Editing a nanobody against a Levybacteria carbonic anhydrase

A lysine on a strand, flanked by two isoleucines, marks this site on the carbonic anhydrase of Candidatus Levybacteria. Nearby, a helix offers a tyrosine, leucines and a glutamate. The binder is a 119-residue nanobody. All structures and binding outcomes here are computed predictions, and none is measured in an experiment.

Target sequence, possibly a single domain: MSGKAKIGETFFTSVGCMDGRVQKAVGEYASLLFGAEYPDTITRAGLDGAFAKEDIDPEVYEAIKAMIFVSVDKHSSYGIIVHGHEECAGNPVAHDQHKKDIKKSVETIKKMVTGRNIEVRGVYVRLNPRIKIEVVI

Starting nanobody: EVQLQESGGGLVQAGGSLRLSCAASGRTSDLDIVGWFRQAPGKEREFVAEINWDSGSTYYADSVKGRFTISRDNAKNTVYLQMNSLKPEDTAVYYCAALRLQPGVKKYWGQGTQVTVSS

Predicted structure:
Amino acid sequence: MSGKAKIGETFFTSVGCMDGRVQKAVGEYASLLFGAEYPDTITRAGLDGAFAKEDIDPEVYEAIKAMIFVSVDKHSSYGIIVHGHEECAGNPVAHDQHKKDIKKSVETIKKMVTGRNIEVRGVYVRLNPRIKIEVVI
Amino acid sequence: EVQLQESGGGLVQAGGSLRLSCAASGRTSDLDIVGWFRQAPGKEREFVAEINWDSGSTYYADSVKGRFTISRDNAKNTVYLQMNSLKPEDTAVYYCAALRLQPGVKKYWGQGTQVTVSS
């Protein structure tokens, strides 16, 4: 089974909450930022909170890691966007805590991909009064 | 819809400065992010700088940090890129781009303006 990109296909890696309201906004923002067409979309409810913990659940960590490396190594990802969002059921915290969680999650993913020379960016998505992207790191 | 028009490119000696302008027209009230990108011959387009339309927050590629400044004049619906301490490796076509997140996600691109930095 081949997971290799076809010639001319370009990918980036999106890592964040499964919430459907944010996927298009984050995807198009990161597509613009990284200059790549296709999002490899890796999700878990409340992911920014789950990856911000000092003691991340190892099953969660390894599952997300495996998917990140498919994107990075098989699809030659142009960059990784890590995101969290306002009113997240899986991480029900205030704006400032979300931003701290996103920064920590970016740090965790940077350590994970050490040696791959890949950019990792973090964004926070506001939903109210309308969808906005706030760059965290 | 939104139209973007770049201006201000040209030929400049290394160490010199240029200011690029990106004039936005049409339904500009819904824009969320405006940015500058560049593409040198034979290379992929790369991010240079962006500004949040509402908050004015800015972000820069590492290669231009400290030398380039992105700014916005709300009265003129224009975004600027002040480029100082220019180097030959800054030679590229510079593109303005804008992102609208609602209603419906949409990207807009300008036609580009050439910047050439001679050594």
């Amino acid at each position: 089974m081949s997971g290799k990109a076809k010639i001319g296909e370009t990918f980036f890696t999106s890592v964040g909450c499964m919430d459907g309201r944010v996927q298009k906004a984050v995807g198009e923002y990161a597509s613009l930022l990284f200059g790549a067409e296709y999002p490899d979309t890796i999700t878990r409810a409340g992911l920014d909170g789950a990856f911000a913990k000092e003691d991340i659940d190892p099953e969660v960590y390894e599952a997300i890691k495996a998917m990140i490396f498919v994107s990075v190594d098989k699809h030659s990802s142009y960059g990784i966007i890590v995101h969290g969002h306002e009113e997240c059921a899986g991480n029900p915290v205030a704006h400032d805590q979300h931003k701290k969680d996103i920064k920590k999650s970016v740090e965790t993913i940077k350590k994970m991909v050490t040696g791959r020379n890949i950019e990792v960016r973090g964004v926070y998505v506001r939903l109210n009064p309308r969808i906005k992207i706030e760059v965290v790191i | 819809e939104v139209q973007l028009q770049e201006s201000g490119g040209g030929l400049v000696q290394a160490g010199g400065s240029l200011r690029l302008s990106c004039a936005a027209s049409g339904r500009t009230s819904d824009l969320d992010i405006v940015g500058w990108f560049r593409q040198a011959p034979g290379k992929e387009r790369e991010f240079v700088a962006e500004i949040n339309w509402d908050s004015g927050s800015t972000y820069y590629a590492d290669s231009v940090k400290g030398r380039f400044t992105i700014s916005r004049d709300n009265a003129k619906n224009t975004v600027y890129l002040q480029m100082n301490s220019l180097k030959p490796e800054d030679t590229a076509v510079y593109y303005c781009a804008a992102l609208r997140l609602q209603p419906g996600v949409k990207k807009y691109w300008g036609q580009g303006t050439q910047v050439t930095v001679s050594s």

Residues are numbered sequentially along each chain, without an antibody numbering scheme. At the start, the lysine, target K132, forms salt bridges with binder D32 and D54. The target helix carrying A25, E28, Y29 and L32 meets much of the binder's CDR3 loop and part of its framework. Every edit is to the binder, and each design is built on the running best and compared with it.

Design 1 is D30→E + K107→Y. Binder D30 in CDR1 only grazes target R130, while K107 in CDR3 forms a salt bridge with target E28, hydrogen-bonds to S31 and rests against L32. Predicted binding after these edits is weaker. The new glutamate finds no lasting partner. The tyrosine hydrogen-bonds to target E28 and still meets L32, but cannot form a salt bridge. That lost charge pairing may be the cost, although neither edit is tested alone.

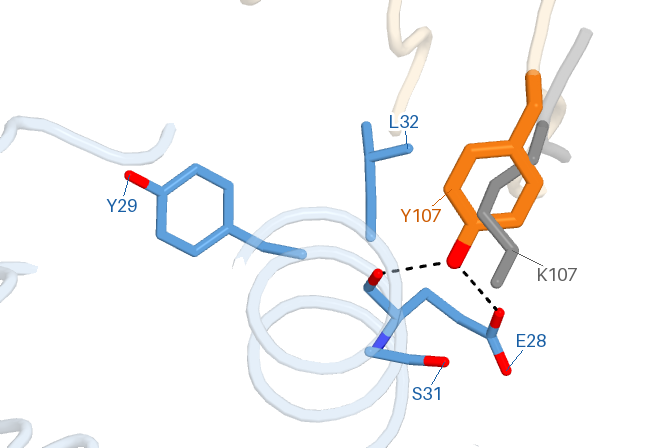
K107→Y beside target E28, Y29, S31 and L32, with the old side chain gray, the new one orange and target residues blue. The close-ups each come from a single predicted structure, whose polar contacts are dashed; a bond that most other predictions lack is treated as absent in the text.

Design 2 is D32→Q + A97→V. Binder D32 in CDR1 pairs with target K132, and A97 in CDR3 lies just within reach of target L32. With these edits in place, the model suggests that the nanobody binds worse. The glutamine lies against target K132 and hydrogen-bonds to the I131 backbone, while the valine makes fuller contact with L32. These gains may not repay the lost salt bridge, or the valine may itself fit poorly.

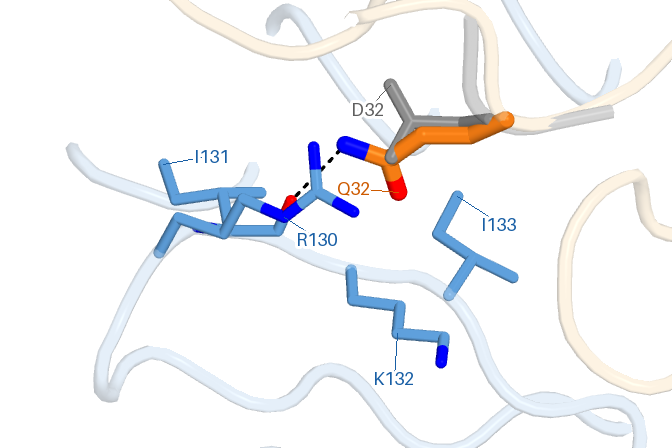
D32→Q with target R130, I131, K132 and I133.

Design 3 is P103→Y + V105→W, both in CDR3. The proline brushes target R130, and the valine sits against K24 and E28 on the target helix. The pair yields a binder expected to grip much less firmly than the running best. The tryptophan adds contact with target A25, but the tyrosine settles on nothing. Nearby, binder L101 loses target I131 and K132, and binder Q102 loses its hydrogen bond to the I131 backbone. Added bulk, or removal of the rigid proline, probably pulls the loop off the target strand.

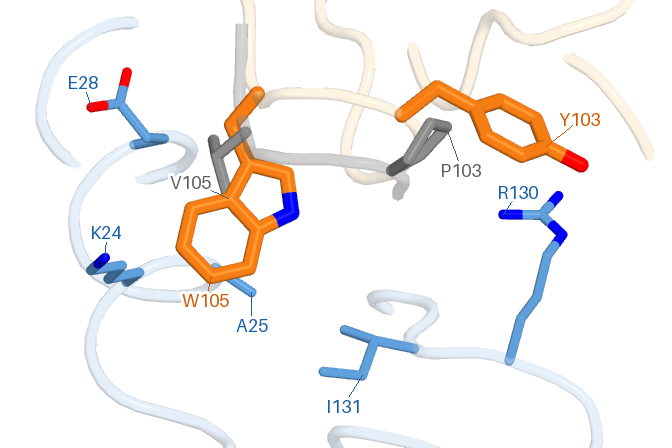
V105→W and P103→Y with target K24, A25, E28, R130 and I131.

Design 4 is I33→H, at a CDR1 position that leans on target Y29. Computed binding after this edit is stronger, and the design becomes the running best. The histidine keeps target Y29 and also reaches I133. Its flat, modestly sized ring seems suited to spanning helix and strand, and the gain belongs to this edit alone.

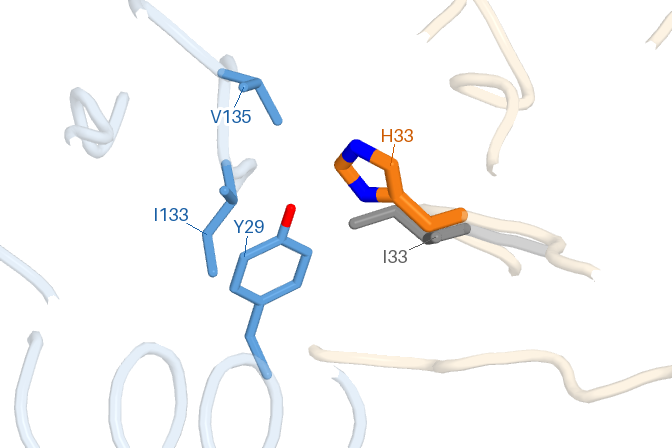
I33→H with target Y29, I133 and V135.

Design 5 is L99→F, in CDR3, where the leucine also lies against target Y29. With phenylalanine in place, the nanobody is predicted to bind much worse. The ring touches target E28, Y29 and L32, so the loss comes despite broader contact. The contacts do not explain it, though a rigid ring may crowd a space that leucine already fills.

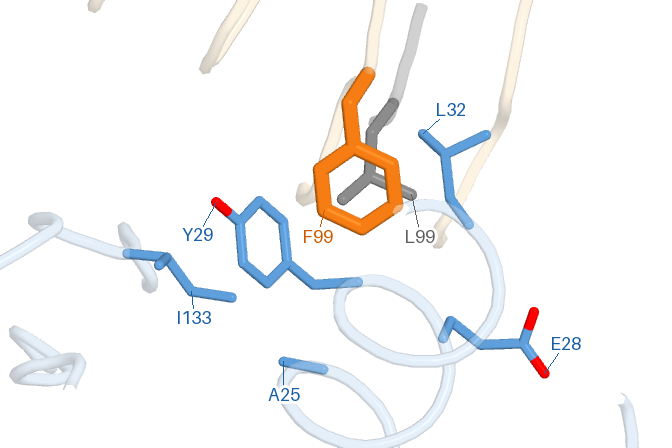
L99→F with target A25, E28, Y29, L32 and I133.

Design 6 is L101→Y + K107→W. Binder L101 in CDR3 nestles among target A25, I131, K132 and I133, and K107 pairs with target E28 while touching L32. The edits yield a binder whose modelled grip is far looser. The tyrosine keeps the leucine's neighbors and adds target Y29. The tryptophan stays against target L32 but offers E28 a hydrogen bond in place of the salt bridge. Crowding at 101 and lost charge at 107 are both plausible causes.

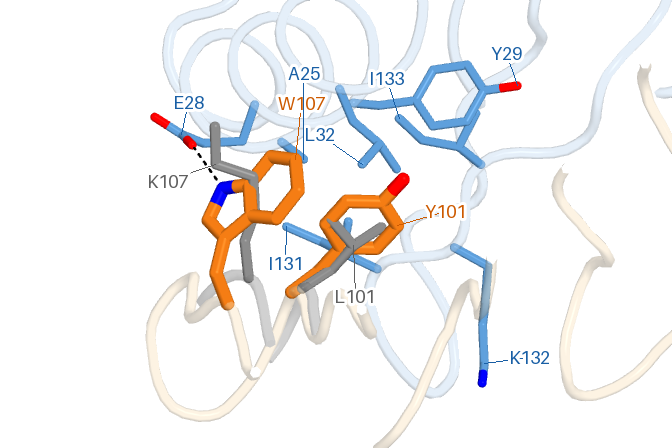
L101→Y and K107→W with target A25, E28, Y29, L32, I131, K132 and I133.

Design 7 is K107→R, replacing the same lysine that meets target E28 and L32. Predicted binding after the edit is about the same, so the running best keeps lysine. Arginine preserves the salt bridge and hydrogen-bonds to target S31, while the L32 contact lapses. Beside the aromatic variants, this suggests that positive charge matters more here than which residue supplies it.

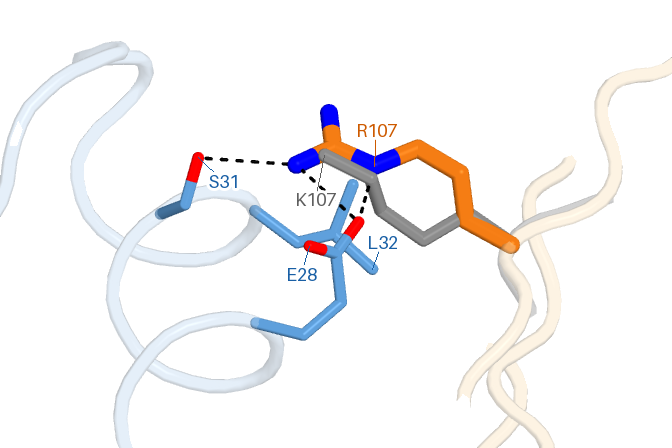
K107→R with target E28, S31 and L32.

Design 8 is H33→I + Q102→S. Binder H33 spans target Y29 and I133. Q102 in CDR3 hydrogen-bonds through its backbone to target R130, and both touches I131 and hydrogen-bonds to its backbone. With these edits, the nanobody is expected to bind worse. The isoleucine retains only target Y29, and the serine rests against R130 without either hydrogen bond. Undoing the gain of design 4 could be enough to explain the decline.

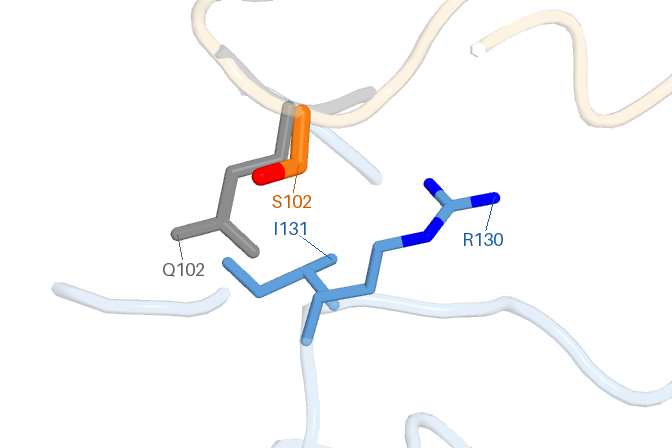
Q102→S with target R130 and I131.

Design 9 is Q102→S alone, removing the glutamine that engages target R130 and I131. It yields a binder predicted to hold about as firmly as the running best, which stays unchanged. The serine gives up target I131 but lies against R130 and keeps the backbone hydrogen bond to it. The glutamine side chain thus appears dispensable, which points to the loss of histidine as the main cost in design 8.

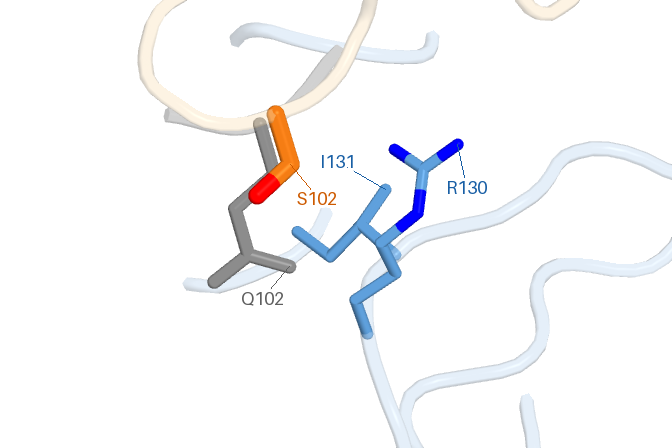
Q102→S with target R130 and I131.

Design 10 is D54→N + L101→K. Binder D54 in CDR2 forms a salt bridge with target K132, and L101 occupies the largely nonpolar patch of target A25, I131 and I133 beside that lysine. Computed binding after these edits is far weaker. The model cannot place this nanobody reliably, so no new contacts can be described. Removing an acid and adding a positive charge near target K132 could both be unfavorable, as could burying lysine among nonpolar groups.

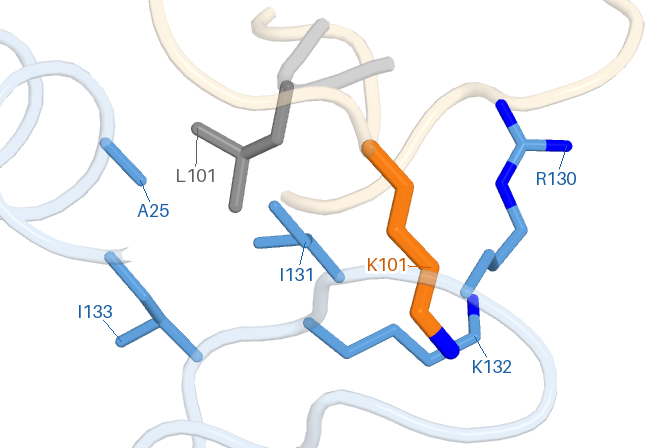
L101→K, laid onto the earlier design's pose, with target A25, R130, I131, K132 and I133.

Design 11 is Y59→S + K107→R. Binder Y59 in CDR2 now only skims target R121 and V135, and K107 still meets target E28 and L32. With both edits in place, the nanobody is predicted to bind better, and both are carried forward. The arginine combines the E28 salt bridge, a hydrogen bond to target S31 and contact with L32. The serine scarcely reaches target R121. Because arginine alone made little difference, the gain probably involves the serine, perhaps only in combination. Shedding a poorly engaged ring may ease the fit, but the contacts give no clear reason.

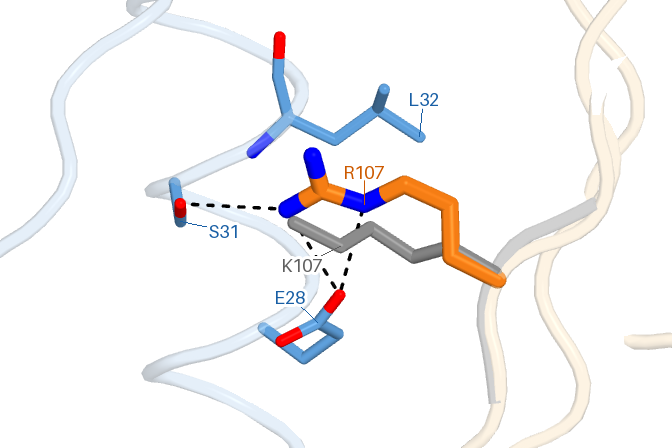
K107→R with target E28, S31 and L32.

Design 12 applies Q102→S to the new running best, where the glutamine still engages target R130 and I131. The edit yields a binder with much the same expected grip and is not kept. Again the serine loses target I131 while keeping the backbone hydrogen bond to R130, a bond that needs no particular side chain.

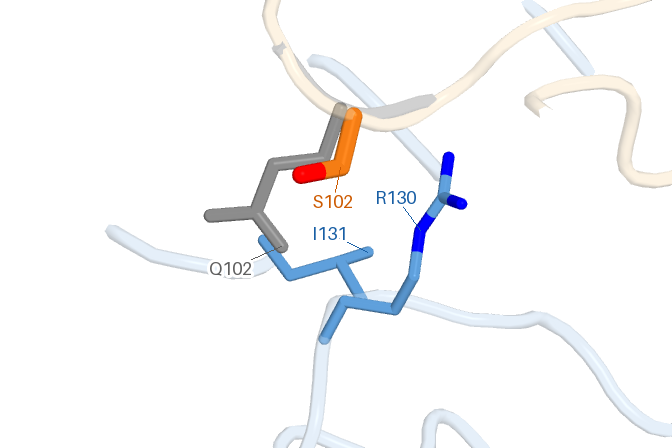
Q102→S with target R130 and I131.

Design 13 is D54→S + P103→D. Binder D54 pairs with target K132, and P103 lightly touches target R130. Modelled binding after these edits is much weaker. The serine reduces the salt bridge to a hydrogen bond, and the new aspartate finds no stable partner despite the nearby arginine. Binder H33 gains a hydrogen bond to the target I133 backbone, apparently too little to compensate. Lost charge at 54 and lost loop stiffness at 103 may each contribute.

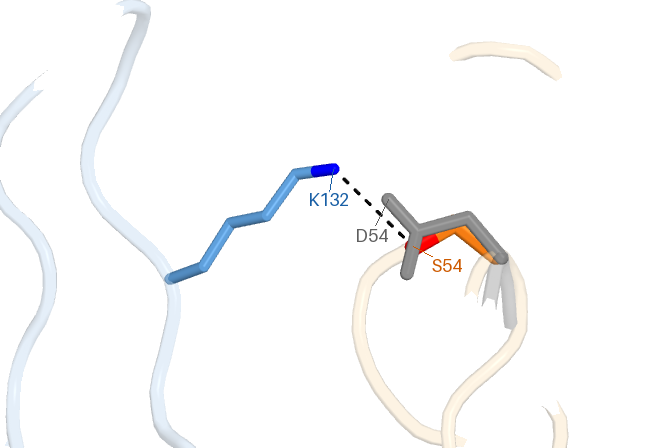
D54→S with target K132.

Design 14 is H33→W + L101→I. The histidine touches target Y29 and I133, and the leucine touches target A25, I131, K132 and I133. With these edits, the nanobody is predicted to bind far worse. The tryptophan keeps target Y29 but trades I133 for V135. The isoleucine loses target K132, and binder L99 slips away from target E28. Both positions may be sensitive to shape, since one ring grows and the other side chain branches closer to the backbone, but their effects cannot be separated.

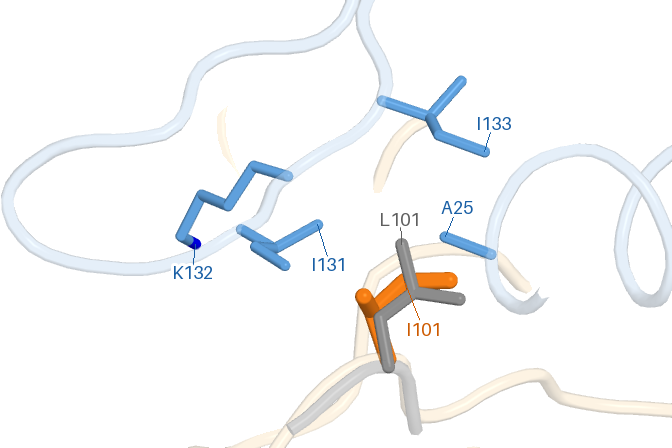
L101→I with target A25, I131, K132 and I133.

Design 15 is S29→F + N52→D. Binder S29 in CDR1 makes marginal contact with target R130, and N52 in CDR2 hydrogen-bonds to the target I133 backbone. The pair yields a binder computed to grip more firmly, and it becomes the running best. The phenylalanine has no persistent target contact, whereas the aspartate forms a salt bridge with target K132. Binder D32 regains its own salt bridge to that lysine and adds a backbone hydrogen bond, and binder D54 lies against it. This acidic cluster is the likelier source of the gain, although an indirect effect of the phenylalanine is not excluded.

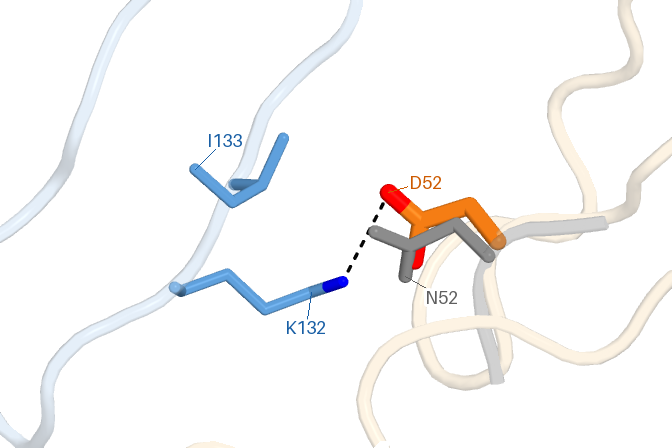
N52→D with target K132 and I133.

The best design overall is design 15, which carries S29→F + I33→H + N52→D + Y59→S + K107→R. Its predicted binding is far better than that of the starting nanobody, and its interface is modelled with confidence.

Final sequence: EVQLQESGGGLVQAGGSLRLSCAASGRTFDLDHVGWFRQAPGKEREFVAEIDWDSGSTSYADSVKGRFTISRDNAKNTVYLQMNSLKPEDTAVYYCAALRLQPGVKRYWGQGTQVTVSS

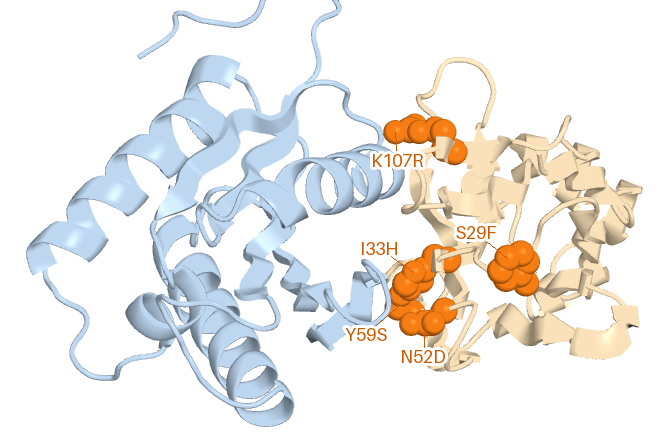
The final complex, with the target pale blue, the binder pale orange and side chains that differ from the start as orange spheres.

Taken together, the predictions favor acids facing the target's basic strand and loop. In the final model, binder D32 and D52 pair with target K132, and binder D54 pairs with target R130. On the helix side, they favor lysine or arginine at binder 107, opposite target E28. Between these charges they favor moderate size: histidine at binder 33 against target I133, leucine at 99 against target Y29, and leucine at 101 among target A25, I131 and I133. Binder 102 accepts glutamine or serine, and serine suffices at 59. The framework contacts, never edited, place binder F37 and W109 on target L32, F47 on target L33 and E44 on target Y78, while binder E50 in CDR2 hydrogen-bonds to target Y29.

The predictions disfavor phenylalanine at binder 99. With less certainty, because the edits come in pairs, they also disfavor neutralizing 32, 54 or 107, replacing L101 or P103, and placing tryptophan at 33 or 105. On this target they reward matched charge and fitting shape more than extra bulk.